# A Minibinder for an AsnC Family Transcriptional Regulator

The target is an AsnC family transcriptional regulator from Alphaproteobacteria.

Target sequence: MIDLDDFDRRLLALVRHDNLQPARILADKVGLSLSAVLRRLRRMREEKVIVADIAVVNPALTGSALTMHILVRMQQAGPQTMDAFAREIARHPEITGAWDVTGDDDFLLKVQIGSMEEYDVFTRRALGEDKGVHSFKTMITIRHIIENDIARRPLRD

Starting binder, 63 residues: LDERIQELILGRLSPEQAKELVELLKEFFRERGYPNFYVFVRYEGGVLTIEMIAKSAVEEELQ

Co-folded model of the target and the binder:
């Protein structure tokens, strides 16, 4: 576990809500020199405490309006099979989230696509019997209530 | 077919429109054919589900 002090935590709280703030403004807010802020943020990026600095784009406005969640059940549940499918998942950019899950299914996938034609192409390519898939169940999102708001949960003090 | 499906998925679904969507999706998958999977489309409790089950998995259970 990376050892984060109070200044590190305060910087994280500020940048997760507005990562475009100048470092001088951050320094004033937390009571550090500019150089100390820059050093701490650099270290936290290098150590993957800050895992990404990216813009989150609305997929509905960029041609991928259909959000789907797919539960996948594998034919065999051995660790070799699970690891192989996890590597397969990484090859398909339509999959924007993937998790091992408890229960009767093995994986949960979040998929972003633009049409049912793309769904048809994607499922044939990624979820075929040749990938060890027993079955999959697709749930199509009807309404987005909360999505892509990873800063919702306050950081713990 | 794809255009009507897209319109229904992106809109608010009445119960009648949900039934229409289910039937359109059934036709969509029937036209494309899935030789290695059984395909089921259901709308229950406000949730639209497309389930695909490998035919070989069903055959193995029957043995």
């Amino acid at each position: 576990m990376i050892d984060l002090d109070d200044f590190d935590r305060r910087l994280l709280a500020l940048v997760r809500h507005d990562n475009l703030q100048p470092a001088r403004i951050l320094a004033d807010k937390v009571g550090l020199s500019l150089s100390a802020v820059l050093r701490r943020l650099r270290r936290m990026r290098e150590e993957k405490v800050i895992v990404a600095d990216i813009a989150v784009v609305n997929p509905a406005l960029t041609g991928s309006a259909l959000t789907m969640h797919i539960l996948v059940r594998m034919q065999q549940a051995g660790p070799q099979t699970m690891d192989a499918f996890a590597r397969e998942i990484a090859r398909h950019p339509e999959i924007t989230g993937a998790w091992d899950v408890t229960g009767d299914d093995d994986f949960l996938l979040k998929v972003q696509i633009g049409s049912m034609e793309e769904y048809d192409v994607f499922t044939r390519r990624a979820l075929g019997e040749d990938k060890g898939v027993h079955s999959f169940k697709t749930m199509i999102t009807i309404r987005h209530i909360i999505e892509n708001d990873i800063a919702r949960r306050p950081l713990r003090d | 077919l794809d255009e009507r499906i897209q319109e229904l998925i992106l809109g608010r679904l009445s119960p009648e429109q949900a039934k229409e969507l289910v039937e359109l999706l059934k036709e969509f998958f029937r036209e494309r054919g899935y030789p290695n999977f059984y395909v089921f489309v259901r709308y229950e409790g406000g949730v639209l589900t497309i389930e695909m089950i490998a035919k070989s998995a069903v055959e193995e259970e029957l043995q």

All the structures, contacts and binding outcomes described here were computed by models; none was measured in a laboratory.

1. The first design makes three swaps in the starting binder, which serves as the first template: serine in place of Arg32, methionine in place of Phe37 and valine in place of Ile50. This mutant is predicted to bind the target less avidly than the template, so the template stays. Arg32, in the loop after the binder's second helix, forms salt bridges with the target's Glu117 and Asp120, while its backbone hydrogen-bonds to Arg124. Serine keeps the backbone bond and a hydrogen bond to Asp120, but has no charge to offer. Phe37, on the first strand, lies against the target's Gly128, Glu129 and Phe136; methionine reaches only Phe136. Val50, on the second strand, still pairs backbone to backbone with Thr138. The shrunken contact at position 37 may contribute to the loss, but three swaps made together cannot be told apart.

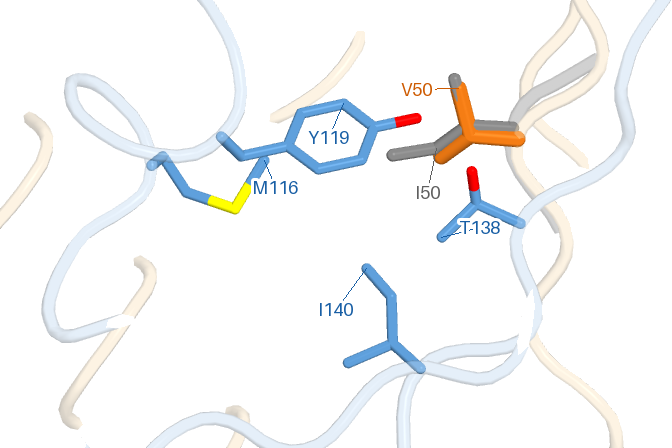
Close-up of valine in place of Ile50, with the old side chain gray, the new one orange and the target's Met116, Tyr119, Thr138 and Ile140 blue. The close-ups each come from a single predicted structure, whose polar contacts are dashed; the description keeps to bonds found in a majority of the models.

2. The next design has a single swap, asparagine in place of Met52. For this variant the predicted affinity is at parity with the template, which is kept. Met52 sits on the binder's second strand, where its backbone pairs with that of the target's Phe136 and its side chain rests on the same residue. Asparagine is smaller and polar, yet it retains both contacts. Elsewhere, the backbone bond from Arg32 to the target's Arg124 disappears, while Phe37 picks up a contact with Val133. The preserved strand pairing probably explains why so marked a change in polarity matters so little here.

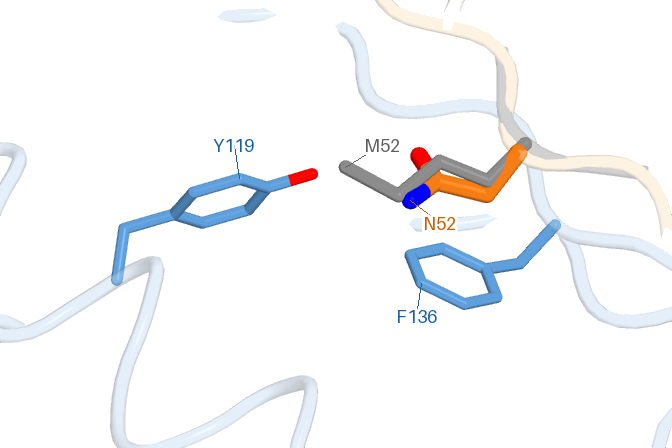
Close-up of asparagine in place of Met52, with the target's Tyr119 and Phe136.

3. Four swaps come together in this design: tyrosine in place of Gln6, lysine in place of Arg32, methionine in place of Phe37 and glutamine in place of Leu48. With this variant, interaction with the target is predicted to be strongly disfavoured, and the template stands. In the template, Gln6 on the first helix lies against the target's Leu66, and its side chain hydrogen-bonds to the backbone of Gly114. Leu48, on the second strand, makes only light contact with Thr138, Met139 and Ile140. The model cannot place the new complex reliably, so the fate of these contacts is unknown. Lysine preserves the positive charge at position 32, so lost charge is not the explanation there. Polar glutamine beside Ile140 may be one problem, though the group hides each swap's share.

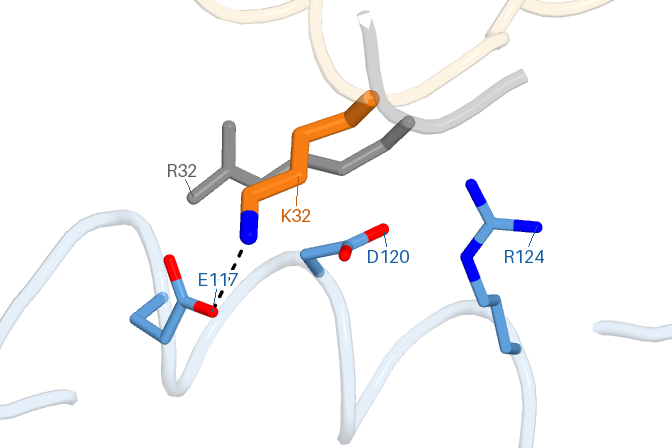
Close-up of lysine in place of Arg32, with the target's Glu117, Asp120 and Arg124.

4. Here the swaps are lysine in place of Phe28, serine in place of Gly33, leucine in place of Ile50 and aspartate in place of Glu51. The predicted call is that they greatly reduce binding, and the template is unchanged. Phe28, on the second helix, covers the target's Met116, Glu117 and Asp120. Gly33 offers a backbone hydrogen bond to Arg124, Ile50 pairs with Thr138 through its backbone, and Glu51 lies along Lys137. Lysine might seem suited to two acidic neighbours, but it gives up the aromatic ring that covers Met116, which may be costly. Aspartate keeps the negative charge opposite Lys137 on a shorter side chain. Again there is no dependable model of the complex, and no single swap can be blamed.

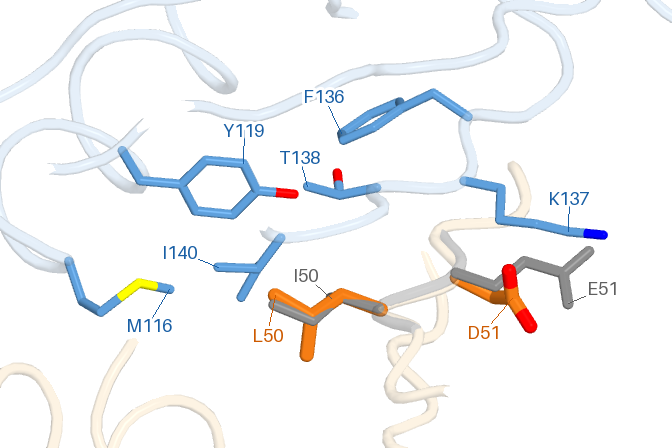
Close-up of leucine in place of Ile50 and aspartate in place of Glu51, with the target's Met116, Tyr119, Phe136, Lys137, Thr138 and Ile140.

5. This design changes one residue, with glutamate in place of Leu48. The mutant is expected to bind the target far less avidly than the template, which remains in use. Leu48 touches the target's Thr138, Met139 and Ile140 only lightly, so its contacts alone would not suggest such a large effect. Because nothing else changes, the predicted loss does belong to this swap. A likely reason is that glutamate brings a negative charge to a largely nonpolar neighbourhood. The model gives no trustworthy placement for the altered complex, so the details stay open.

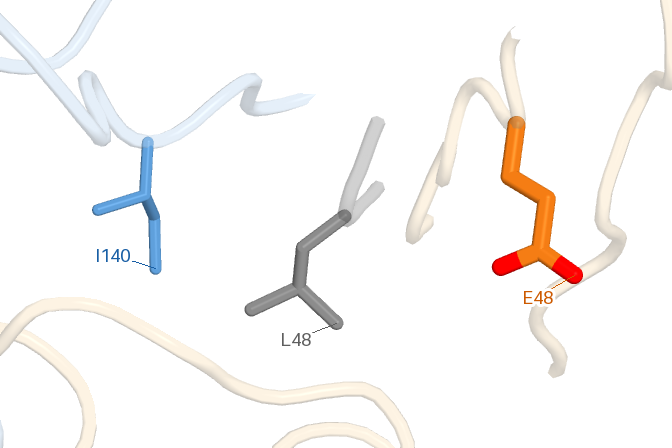
Close-up of glutamate in place of Leu48, laid onto the earlier design's pose, with the target's Ile140.

6. Three swaps follow: lysine in place of Phe28, histidine in place of Thr49 and leucine in place of Met52. The predicted affinity shows a large loss, and the template is retained. Phe28 supplies the aromatic cover over the target's Met116, Glu117 and Asp120 described earlier. Thr49, on the second strand, lies against Lys137, while Met52 pairs with Phe136 and rests on it. Leucine is still nonpolar, so position 52 sees the mildest change in character. Replacing an aromatic ring with a charged chain beside Met116 is a plausible source of trouble, but the swaps are not separated, and the complex could not be modelled with confidence.

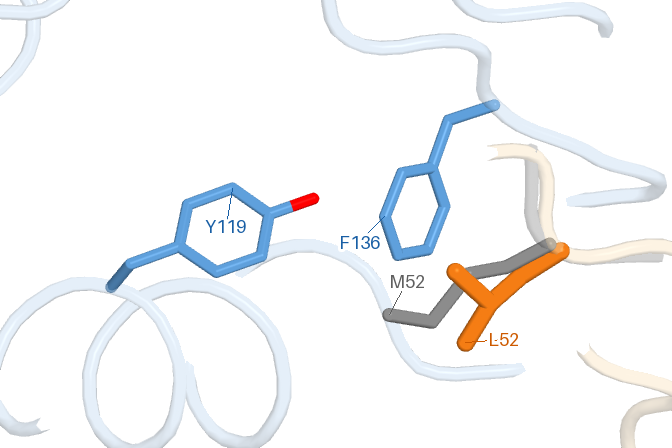
Close-up of leucine in place of Met52, with the target's Tyr119 and Phe136.

7. A single swap puts alanine in place of Glu60, on the binder's third helix. Under this variant, interaction with the target is predicted to be favoured, and the design becomes the new template. Neither glutamate nor alanine makes a lasting contact with the target, so the interface does not explain the gain. Alanine is generally at home in helices and may steady the binder itself, but that is a guess the contacts cannot test.

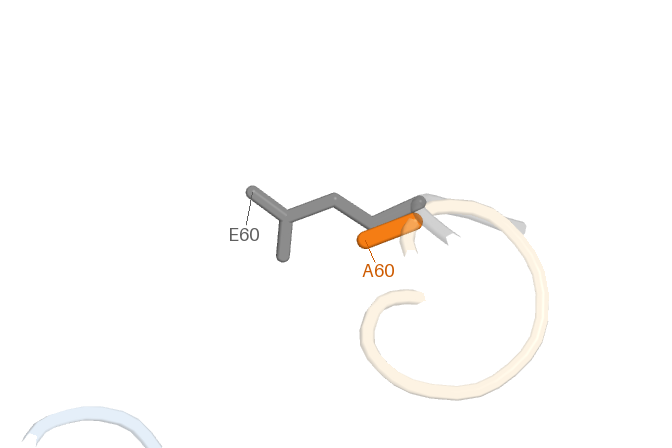
Close-up of alanine in place of Glu60, where no target residue is near enough to be drawn.

8. The new template now receives phenylalanine in place of Gly11, glutamine in place of Arg12, glutamate in place of Thr49 and isoleucine in place of Met52. The predicted call is a large reduction in binding, so the template holds. Gly11 and Arg12 lie in the loop after the first helix, the former near the target's Ile142 and the latter near Arg143, a residue of like charge. Glutamine removes that clash of charges but finds no partner. Glu49 still lies along Lys137, and Ile52 keeps both contacts with Phe136. The losses appear on the first helix: Ile9 leaves Met116, and Leu10 leaves Ala65 and Leu66. A bulky ring in place of glycine may disturb that helix, though the other swaps could share the blame.

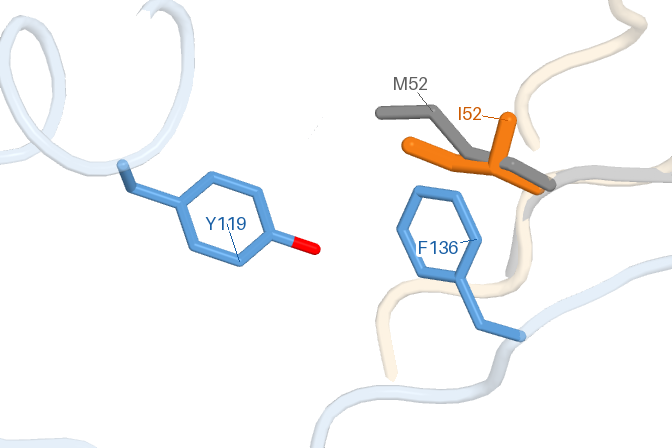
Close-up of isoleucine in place of Met52, with the target's Tyr119 and Phe136.

9. This design returns to position 48 alone, with valine in place of Leu48. The mutant should, by prediction, bind the target just as the template does, and the template is not replaced. Valine is smaller than leucine but equally nonpolar, and it makes the same light contacts with the target's Thr138, Met139 and Ile140. Gln6 also gains contact with Leu66. Keeping the nonpolar character probably matters more here than the exact size.

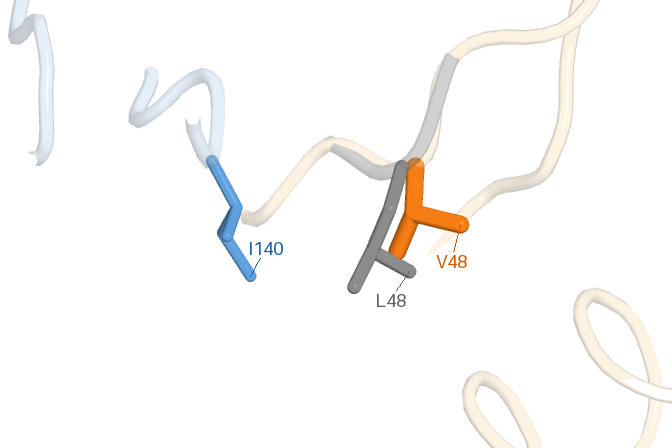
Close-up of valine in place of Leu48, with the target's Ile140.

10. Three loop swaps are combined: asparagine in place of Arg12, proline in place of Gly33 and aspartate in place of Asn36. The variant's predicted affinity shows a plain gain, and it becomes the template. Asn12 no longer sets a positive charge near the target's Arg143, which may help. Pro33 preserves the backbone hydrogen bond to Arg124. Asp36 lies against Glu129, where Asn36 made only slight contact, even though the two acids carry like charge. Further off, Phe37 reaches Val133 and Met52 reaches Tyr119, while Ile9 loses Met116 and Phe28 loses Glu117. The gain belongs to the group, not to any one swap.

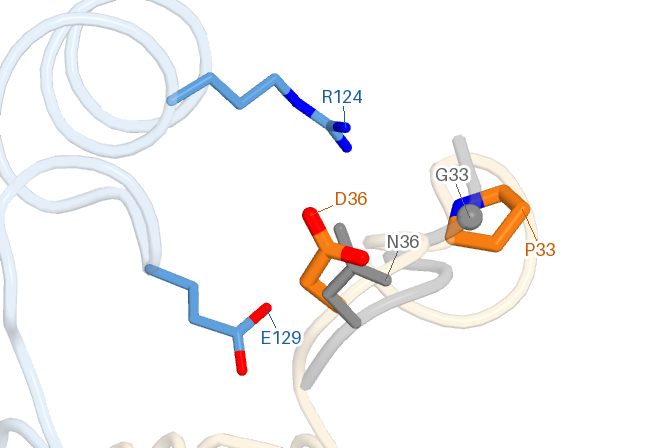
Close-up of proline in place of Gly33 and aspartate in place of Asn36, with the target's Arg124 and Glu129.

11. The swaps in this design are glutamine in place of Leu10, methionine in place of Phe37 and phenylalanine in place of Leu48. Interaction with the target is predicted to be disfavoured, and the template stays. Leu10, on the first helix, lies against the target's Ala65 and Leu66; glutamine only grazes Ala65. Phe37 touches Gly128, Glu129, Val133 and Phe136, but methionine keeps only Gly128. Phe48 brushes more residues than leucine did, including Ile142, and Ile50 gains Tyr119, while Asp36 loses its contact with Glu129. The reduced nonpolar contact at positions 10 and 37 may outweigh these additions, although the swaps were not tried separately.

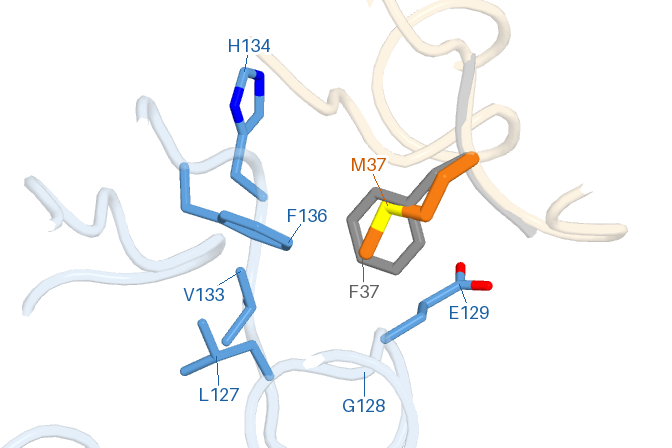
Close-up of methionine in place of Phe37, with the target's Leu127, Gly128, Glu129, Val133, His134 and Phe136.

12. Four swaps are made here: methionine in place of Leu1, asparagine in place of Asp2, leucine in place of Ile9 and valine in place of Leu48. The predicted call is that they enhance binding, and this design is the new template. Residue 1 has no lasting contact before or after. Asp2, at the start of the first helix, sits near the like-charged Glu117 of the target; neutral asparagine instead hydrogen-bonds to it. Leu9 keeps Leu66 and Ile140 and adds Met68 and Met116. Val48 now pairs with Ile140 through its backbone and rests on it. Nearby, Asn12 contacts Arg143 and the backbone of His144, and Leu13 pairs with Ile142, while Met52 loses Tyr119. The fuller nonpolar contact at position 9 may help, but the credit is shared.

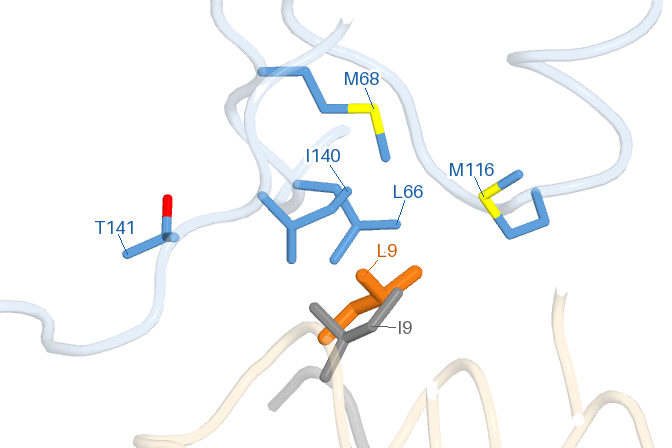
Close-up of leucine in place of Ile9, with the target's Leu66, Met68, Met116, Ile140 and Thr141.

13. On this template, the swaps are tyrosine in place of Leu9, histidine in place of Gly11, valine in place of Phe28 and methionine in place of Ile50. The mutant is predicted to bind the target far less avidly than the template, which is kept. Tyr9 loses Met68 and Met116, His11 loses the backbone bond to His144, and Val28 no longer reaches the target at all. Leu10 also leaves Ala65 and Leu66. Met50 gains Met116 and Ile140, and Arg32 forms a salt bridge with Asp120, but these do not rescue the prediction. Valine's small size probably accounts for the empty space at position 28; how much each swap costs is unclear.

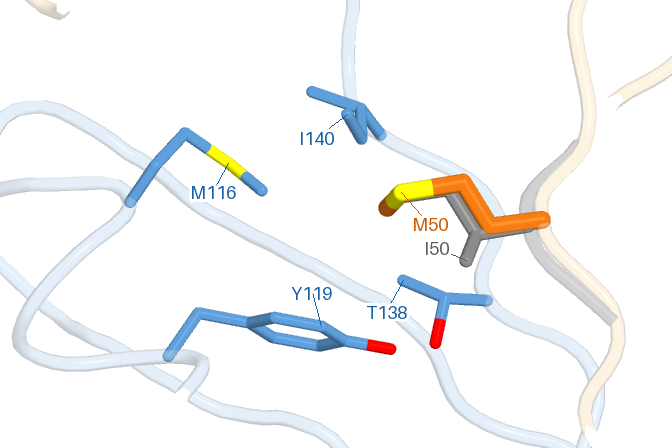
Close-up of methionine in place of Ile50, with the target's Met116, Tyr119, Thr138 and Ile140.

14. One swap is tested, arginine in place of Met52. The predicted affinity is at parity, and the template does not change. Arg52 keeps the backbone pairing with the target's Phe136 and still rests on its ring. It adds a salt bridge with Asp120, but also sits near the like-charged Arg124. Elsewhere, Arg32 gains a salt bridge with Glu117, while Tyr34 loses its hydrogen bonds to Asp120 and Thr123. These gains and losses may simply cancel.

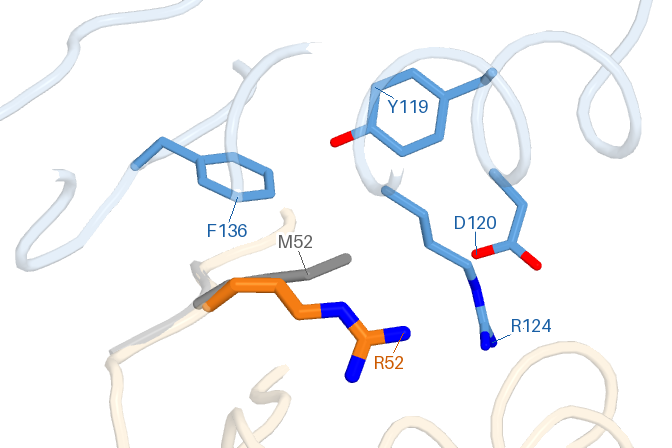
Close-up of arginine in place of Met52, with the target's Tyr119, Asp120, Arg124 and Phe136.

15. This design carries asparagine in place of Tyr34, proline in place of Thr49, valine in place of Ile53 and leucine in place of Ala54. Interaction with the target is predicted to be disfavoured, so the template remains. Tyr34, in the loop before the first strand, hydrogen-bonds to Asp120 and Thr123 and lies on Arg124; asparagine hardly meets Arg124. Pro49 keeps Lys137 but loses Met139. Val53 still touches Ser135, and Leu54 retains its contacts while adding Gln75. Away from the swaps, Asn12 loses Arg143 and His144. Losing the aromatic ring on Arg124 may matter most, but the design cannot prove it.

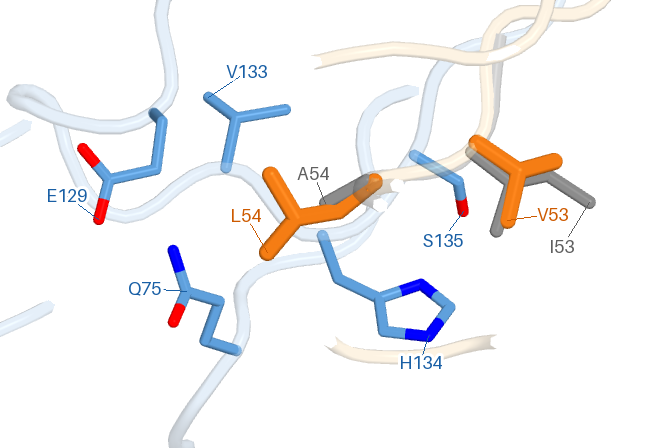
Close-up of leucine in place of Ala54 and valine in place of Ile53, with the target's Gln75, Glu129, Val133, His134 and Ser135.

16. The last design has glutamate in place of Leu9, methionine in place of Leu13, leucine in place of Ile50 and lysine in place of Met52. The predicted call is a large reduction in binding, and the template stands. Leu9 touches the target's Leu66, Met68, Met116 and Ile140, all nonpolar, so a charged glutamate is a likely misfit. Leu13 pairs with Ile142, Ile50 pairs with Thr138 and touches Tyr119, and Met52 pairs with Phe136. No reliable model of the new complex exists to show which of these survive.

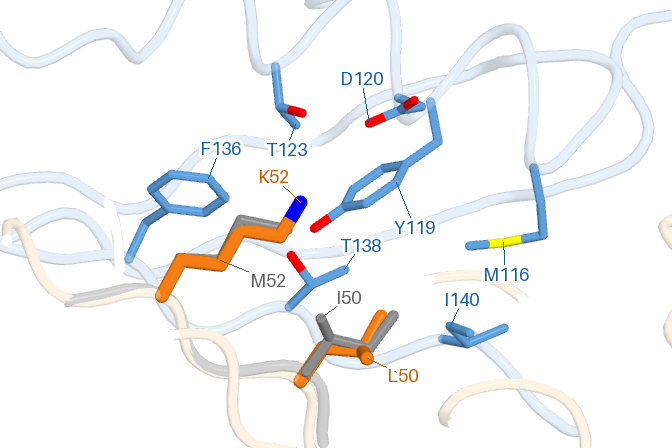
Close-up of leucine in place of Ile50 and lysine in place of Met52, with the target's Met116, Tyr119, Asp120, Thr123, Phe136, Thr138 and Ile140.

The overall best is therefore the twelfth design, which carries eight swaps and is predicted to bind far better than the starting binder.

Final binder sequence: MNERIQELLLGNLSPEQAKELVELLKEFFRERPYPDFYVFVRYEGGVVTIEMIAKSAVEAELQ

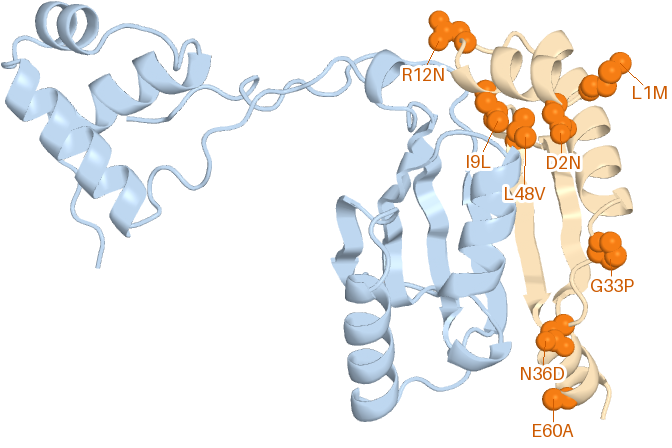
The whole final complex, with the target pale blue, the binder pale orange and the side chains that differ from the start shown as orange spheres.

What does this target want from a binder? The predictions favor a nonpolar first helix, with leucine at positions 9 and 10 against the target's Leu66, Met116 and their neighbours. Tyrosine or glutamate at 9, and glutamine at 10, appear only in losing groups. They also favor phenylalanine at 28 and 37: every replacement tried there came in a design predicted to be worse, though never alone. Tyr34 looks worth keeping on the same kind of evidence.

The second strand should pair with the target's strand from His134 to Ile140. Position 48 needs a nonpolar side chain: valine matches leucine when tested alone, while glutamate alone brings a large predicted loss. Position 52 is more forgiving, since asparagine and arginine each leave the prediction unchanged. Ile50 is best left in place, although its replacements were never isolated.

Near Glu117 and Arg143, neutral asparagine at positions 2 and 12 belongs to winning groups, which hints that like charges are best avoided there. Asp36 near Glu129 cautions against making that a strict rule. Glycine at 11 seems safer than a bulky ring, and proline at 33 is compatible with a gain. Finally, alanine at 60 is favored without touching the target, a reminder that contacts do not explain everything.